Student: The target is an SIS domain-containing protein: MDSGSVALLRELLSGSGWLDRARELGLALRATRSPGGLLVVGTPDEEPWHVTAHLADEARLSGLPQLAPTLVRWSPPEDAPPHLRVGLDRLEQAARGETLFVLSEQQAPVPLLERVDDARRIGATILAIEGGDPELTGLAHDAITVPRDGLVTFDGAQHLVSAAAGELERRPGLRARLASLLDKVSGPHLTD

The starting design is a 92-residue minibinder: SWSADEAAGVIIYFFLVLDSPEDKRKFARKFVKLLRKLLKEYPNLSLHDYRLILKIINVMMQHVDKNTKEYKALKKLYDEVNKMYQEKKAAQ

Predicted starting complex, target first:
């Protein structure tokens, strides 16, 4: 049975288990079977550069090449490096064993929803972090909703999920890293 | 299931991973508002509960500029929670 402090601190995070939810979504990201098959897409106004970079770092640190993401861009410049020149047409080729990770804080635009729906029908796994978008959530196999009135920011949720995706049994997991933060940030003598 | 320590760790993690001082200040403003509301709803906290809350506030104070309204709000909240903690400690 929860104590009062556990309920309060969990409620600051807008209810239940951000750690458990982040781990669940992280495991789903790791289930990508094809190297190069983790596709990350956002909206035209807010493309997910930060989560892409974080997933790339986690892939290297954890030795999990399936976590190395491909950023799918709405309007990639023709002079971009090849790995940053991937456009929405890549979603038409999404297949079983590949994962489409959708980051949309606002309502997903119709052209994005259409491509997500198509990728799902072809057999890709659809995962999302979104801000209260029932159409996107309805297309996703799993999703985390980041409420606007909660303490967790959209960017913070992306960071937590990326860290969880890199978690391994044999190295310090997300819980251990969070506990280490608490120990390292001991404040002034509160108990004296 | 997760512990109070793990919940505190998650809150600290979300704060520390924010890229900019402005984002950290926004987080602090939200935290102060929500915590004040919730302290009224959860009046029966343990000494450990108060220590965790004080640790969280202290982390935020270490990373928010002293000359901002957000720092002043954190400091005020810290002093209020510390008073609650000291009073409960003295009653045991």
């Amino acid at each position: 049975m929860d104590s009062g402090s556990v309920a309060l601190l969990r409620e600051l995070l807008s209810g239940s288990g951000w750690l458990d939810r982040a781990r669940e979504l992280g495991l789903a990201l790791r289930a990508t079977r094809s190297p190069g098959g983790l596709l990350v897409v956002g909206t035209p106004d807010e493309e997910p550069w930060h989560v892409t970079a974080h997933l790339a770092d986690e892939a290297r640190l954890s030795g999990l090449p399936q976590l190395a993401p491909t950023l799918v861009r709405w309007s990639p410049p023709e002079d971009a490096p090849p790995h940053l020149r991937v456009g929405l047409d890549r979603l038409e080729q999404a297949a079983r064993g590949e994962t489409l990770f959708v980051l949309s804080e606002q309502q997903a635009p119709v052209p994005l929803l259409e491509r997500v729906d198509d990728a799902r029908r072809i057999g890709a796994t659809i995962l999302a972090i979104e801000g209260g978008d029932p159409e996107l959530t309805g297309l996703a196999h799993d999703a985390i909703t980041v409420p606007r009135d909660g303490l967790v920011t959209f960017d913070g949720a992306q960071h937590l999920v990326s860290a969880a995706a890199g978690e391994l049994e044999r190295r310090p997991g997300l819980r251990a890293r969070l506990a280490s933060l608490l120990d390292k940030v001991s404040g002034p003598h509160l108990t004296d | 299931s997760w512990s109070a320590d793990e919940a505190a760790g998650v809150i600290i993690y979300f704060f520390l991973v924010l890229d900019s001082p402005e984002d950290k200040r926004k987080f602090a403003r939200k935290f102060v508002k929500l915590l004040r509301k919730l302290l009224k709803e959860y009046p029966n906290l343990s000494l450990h509960d108060y220590r965790l809350i004080l640790k969280i506030i202290n982390v935020m104070m270490q990373h928010v500029d002293k000359n901002t309204k957000e720092y002043k709000a954190l400091k005020k909240l810290y002093d209020e929670v510390n008073k609650m903690y000291q009073e409960k400690k003295a009653a045991q």

How does it sit?

Tutor: Binder helix 1 lies against a hydrophobic surface that includes target Leu9, Leu13, Leu160 and Leu181. Helix 2 covers target Leu8 and Leu151, while helices 3 and 4 reach target Val185 and Leu190. All structures and binding effects here are computed estimates, untested by experiment.

Student: With this design as our template, would Ala8→Leu make the complex more or less stable?

Tutor: Less stable, by prediction. Binder Ala8, in helix 1, only grazes target Leu9 and Leu182, and the mutant has no reliable pose. Leucine may need more room than is available.

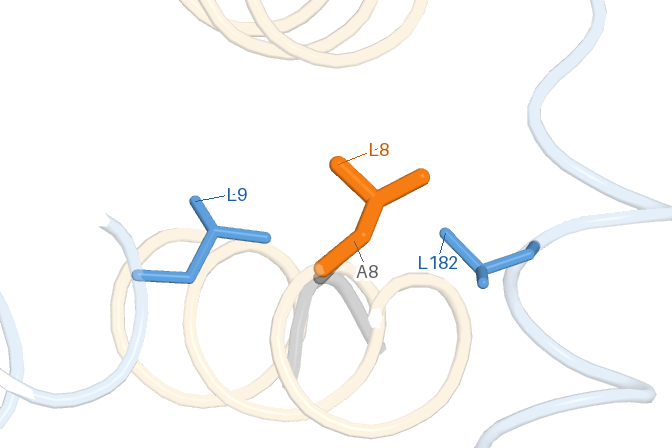
Ala8→Leu near target Leu9 and Leu182, with the old side chain gray, the new one orange and target residues blue. These views use one predicted model apiece and draw its polar contacts as dashes; only those that persist from model to model count as bonds in the text.

Student: My colleague thinks Tyr85→Ala weakens binding. Is that true?

Tutor: No, predicted binding is comparable. Helix 4 gives up its contact with target Leu190, so that contact appears dispensable.

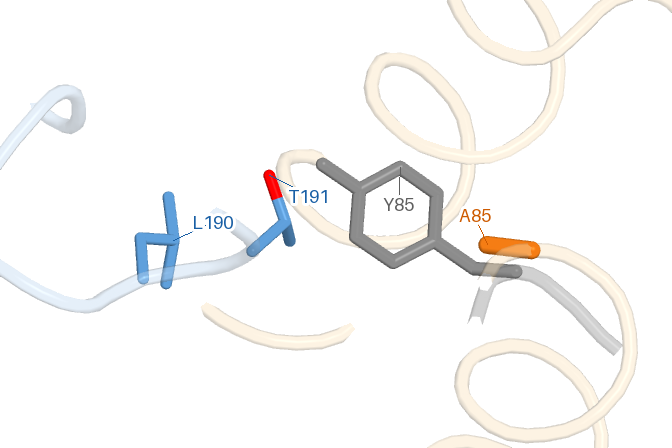
Tyr85→Ala near target Leu190 and Thr191.

Student: Does Tyr13→Phe favour or disfavour binding?

Tutor: Neither, as modelled, so the template stays. Both rings reach from helix 1 to target Leu160, Leu178 and Leu181, and phenylalanine adds His159. The hydroxyl seems unnecessary here.

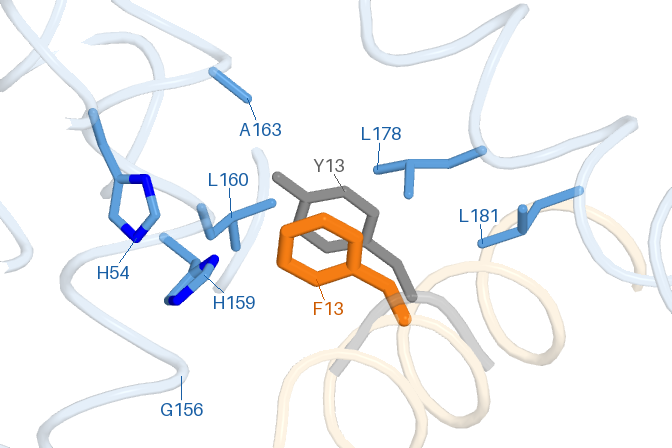
Tyr13→Phe among target His159, Leu160, Leu178 and Leu181.

Student: How would Phe14→Trp with Tyr42→Glu affect the complex's stability?

Tutor: It is predicted to fall. Binder Phe14 sits against target Leu13, Val152, Gly156 and Leu160, while binder Tyr42, in a loop, hydrogen-bonds to target Glu11. The mutant cannot be placed confidently. Tryptophan might crowd its site, or glutamate repel Glu11, but their effects cannot be separated.

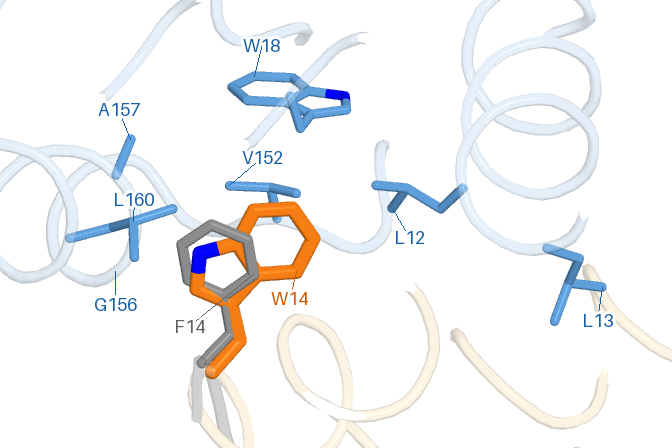
Phe14→Trp among target Leu13, Val152, Gly156 and Leu160.

Student: Does Lys55→Tyr bind more poorly, as my colleague suspects?

Tutor: Yes, the prediction agrees. Binder Lys55, in helix 3, rests on target Leu182. A rigid ring may fit less easily than flexible lysine, though there is no dependable mutant pose to show it.

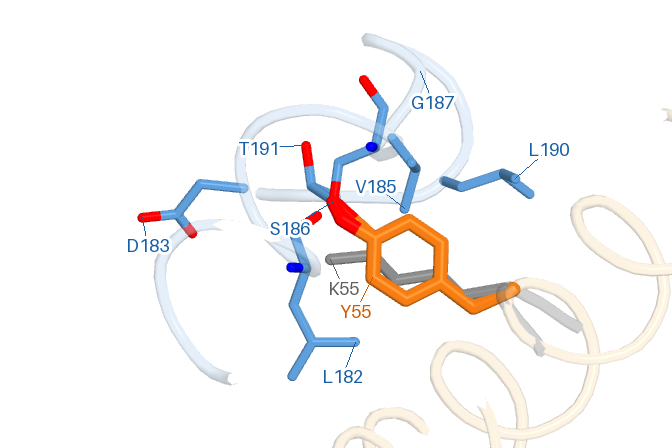
Lys55→Tyr near target Leu182, Asp183 and Ser186.

Student: Comment on whether Ala4→Ile favours binding.

Tutor: It makes little predicted difference. This helix 1 position keeps target Val6 and adds Ser5 and Leu9, but contacts elsewhere both come and go.

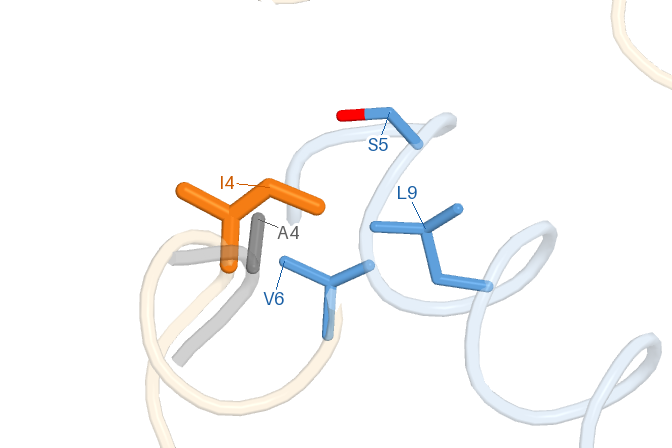
Ala4→Ile beside target Ser5, Val6 and Leu9.

Student: If Val17→Tyr went in, would the complex be more or less stable?

Tutor: Less stable, in the model. Binder Val17, in helix 1, touches target His159. No convincing pose emerges with tyrosine, perhaps because it is too bulky.

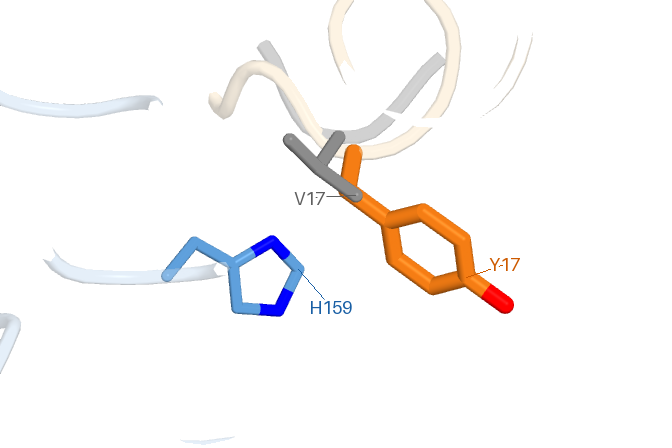
Val17→Tyr beside target His159.

Student: My colleague expects poorer binding from Phe14→Leu. Your opinion?

Tutor: Computed binding is comparable, and the template is unchanged. Leucine loses target Leu13 but keeps Val152, Gly156 and Leu160, apparently enough hydrophobic contact in this setting.

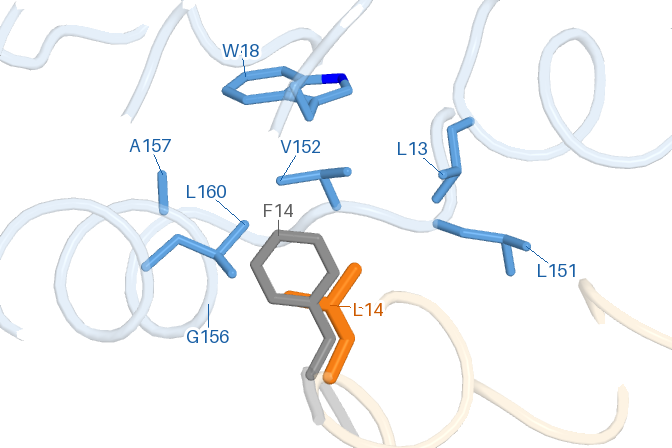
Phe14→Leu among target Leu13, Val152, Gly156 and Leu160.

Student: Does Ala7→Tyr help or hinder binding?

Tutor: It greatly helps predicted binding, and this mutant becomes the template. Binder Ala7 touches only target Leu9, whereas tyrosine spreads from helix 1 across target Val6, Leu9, Arg10, Leu13 and Leu19, probably covering nonpolar surface that alanine cannot reach. Binder Trp2 also trades target Leu13 and Gly17 for Arg23, Arg175 and a hydrogen bond to Asp20.

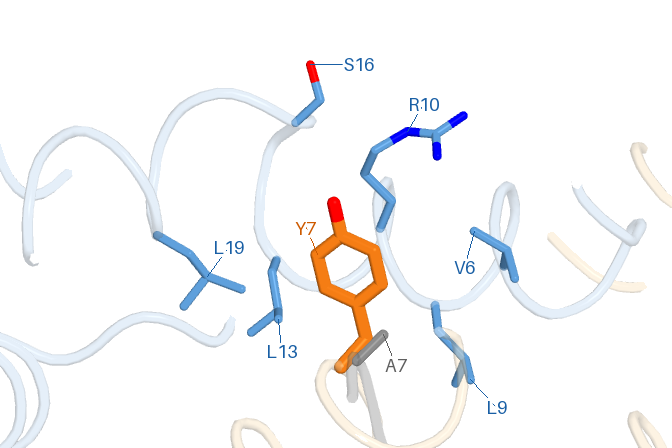
Ala7→Tyr among target Val6, Leu9, Arg10, Leu13 and Leu19.

Student: On this template, would Tyr13→Phe make the complex more or less stable?

Tutor: More stable, by prediction, so it is carried forward. Here binder Tyr13 hydrogen-bonds to the backbone of target His159. Phenylalanine loses that bond and keeps the same packing partners, so the contacts do not explain the gain. A previously neutral mutation can matter once the template changes.

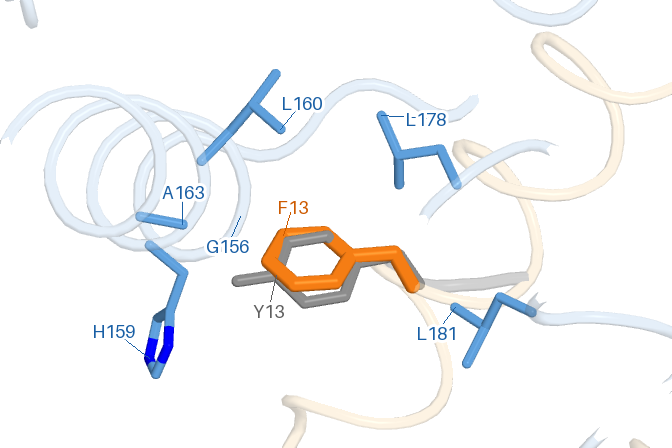
Tyr13→Phe among target His159, Leu160, Leu178 and Leu181.

Student: Would Phe14→Leu weaken this template's binding, as my colleague believes?

Tutor: Yes, modelled binding is weaker. Binder Phe14 now touches target Trp18, Val152, Gly156 and Leu160. The smaller leucine loses Trp18 and Leu160, which may be the cost in this background.

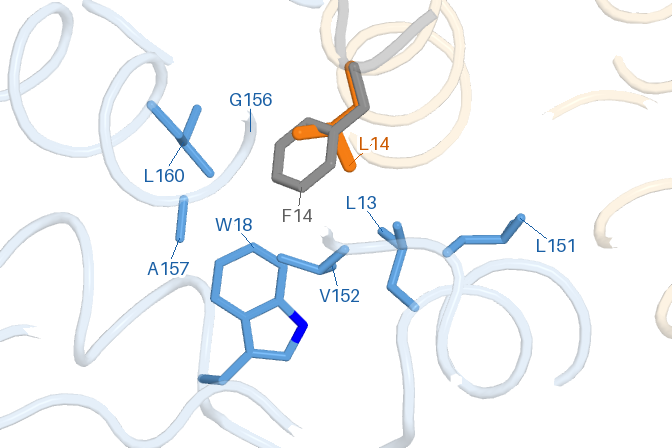
Phe14→Leu among target Trp18, Val152, Gly156 and Leu160.

Student: Do Glu41→Lys and Asp49→Gly together favour or disfavour binding?

Tutor: Neither, in the prediction, so the template stays. In helix 2, lysine turns a like-charge encounter with target Glu11 into a salt bridge. In helix 3, glycine removes a negative charge near target Asp2 but gives up a hydrogen bond to target Ser5, which binder Ser46 now bonds instead. Better charge matching brings no clear net gain.

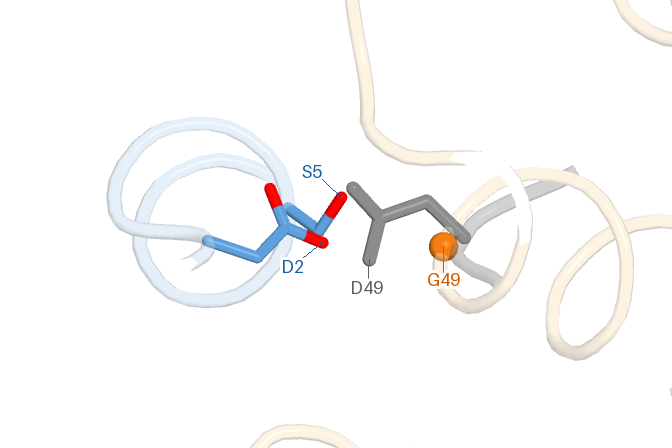
Asp49→Gly near target Asp2 and Ser5.

Student: Would Phe14→Leu with Asp49→Gly raise or lower the complex's stability?

Tutor: It is predicted to rise, and the pair joins the template. Binder Leu14 again touches only target Val152 and Gly156, and binder Gly49 sheds the charge near target Asp2. Binder Phe31 and Leu35 gain contact with target Leu12, and binder Leu39 with target Leu8. Less repulsion and closer helix 2 packing may outweigh the lost ring, but the result belongs to the combination, since leucine alone does worse.

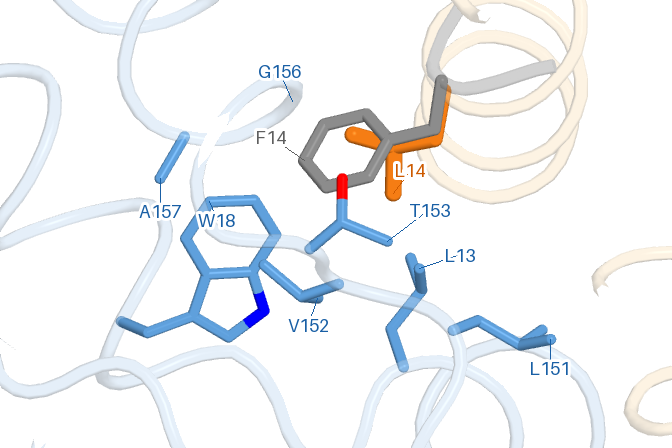
Phe14→Leu among target Trp18, Val152 and Gly156.

Student: My colleague thinks Leu14→Tyr with Leu45→Met binds more poorly. Does it?

Tutor: Yes, far more poorly, as computed. Tyrosine adds target Leu13 and Leu160, while methionine, in a loop, keeps target Leu8 and swaps Gly4 for Ser5. Binder Trp2 loses target Asp20 and Arg23. Burying a hydroxyl could be costly, but neither mutation can be singled out.

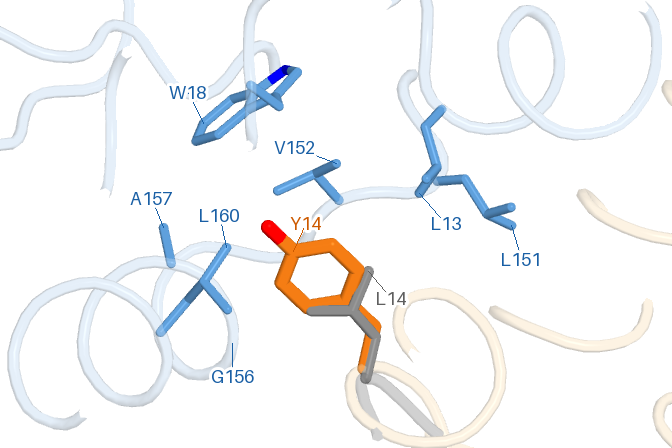
Leu14→Tyr among target Leu13, Val152, Gly156 and Leu160.

Student: Comment on whether Val59→Thr favours binding.

Tutor: It is expected to disfavour binding. Binder Val59, in helix 3, meets target Val185 and Ser186, and threonine keeps only Val185. The two are similar in size, so a hydroxyl probably suits this spot less well than a methyl group.

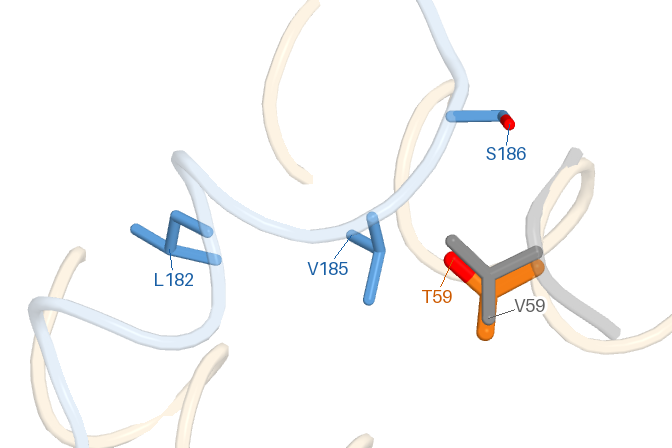
Val59→Thr near target Leu182, Val185 and Ser186.

Student: With Phe31→Arg, is the complex more or less stable?

Tutor: Far less stable, by prediction. Binder Phe31, in helix 2, lies against target Leu12 and Leu151. Arginine reaches both and hydrogen-bonds to the Leu12 backbone, but that probably cannot repay the cost of placing a charge between leucines.

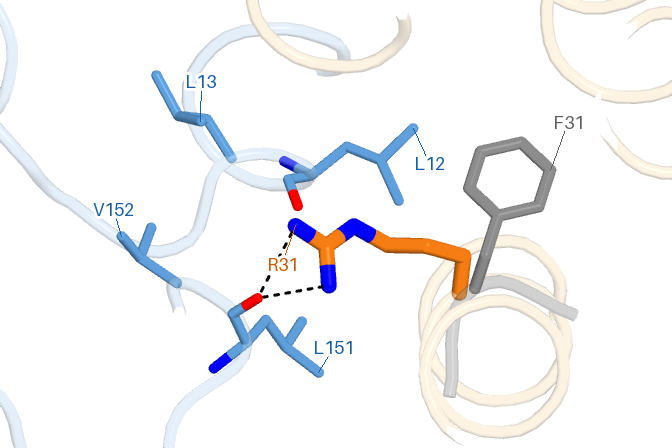
Phe31→Arg beside target Leu12 and Leu151.

Student: Is Leu38→Phe a weaker binder, as my colleague supposes?

Tutor: No, modelled binding is similar, and leucine stays. Either side chain reaches from helix 2 to target Leu8, Glu11 and Leu12, so the ring finds no new partner.

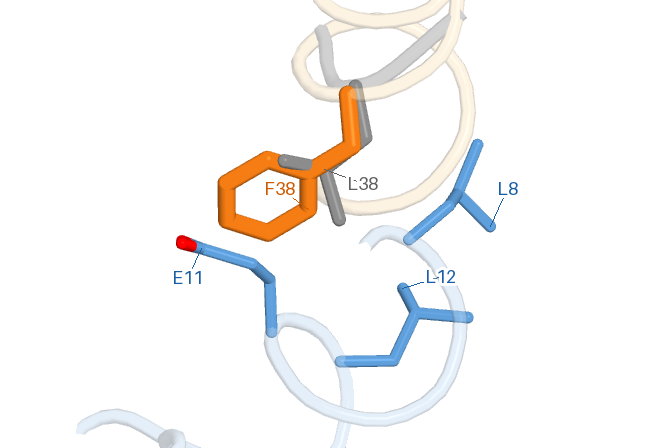
Leu38→Phe beside target Leu8, Glu11 and Leu12.

Student: Which design ranks best overall?

Tutor: The one carrying Ala7→Tyr, Tyr13→Phe, Phe14→Leu and Asp49→Gly, predicted to bind far better than the start: SWSADEYAGVIIFLFLVLDSPEDKRKFARKFVKLLRKLLKEYPNLSLHGYRLILKIINVMMQHVDKNTKEYKALKKLYDEVNKMYQEKKAAQ

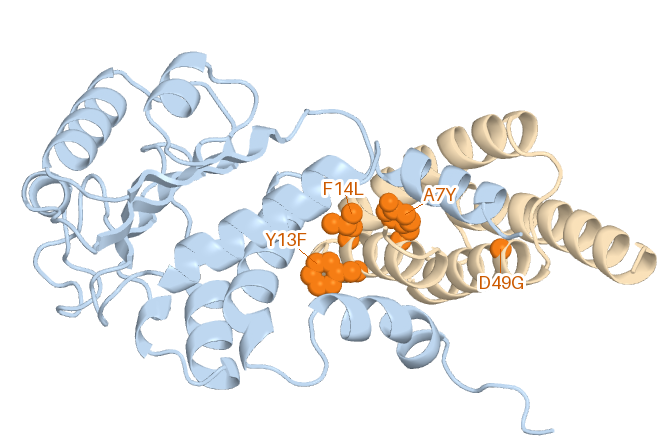
The final complex, with the target pale blue, the binder pale orange and side chains that differ from the start as orange spheres.

Student: What does this target want from a binder?

Tutor: The predictions favour a broad hydrophobic face. On binder helix 1, that means Tyr7 across target Leu9, Leu13 and Leu19, and Phe13 against target Leu160, Leu178 and Leu181. Nonpolar Phe31 and Val59 support it from binder helices 2 and 3, and binder Leu14 is favoured when paired with Gly49. Binder positions 4, 38 and 85 tolerate the replacements tried.

The predictions discourage larger side chains at binder positions 8 and 17, tyrosine at 55, arginine at 31 and threonine at 59, along with the pairs that put tryptophan or tyrosine at 14. They favour side chains that match the space and polarity of their site, since an extra contact or hydrogen bond does not by itself improve predicted binding.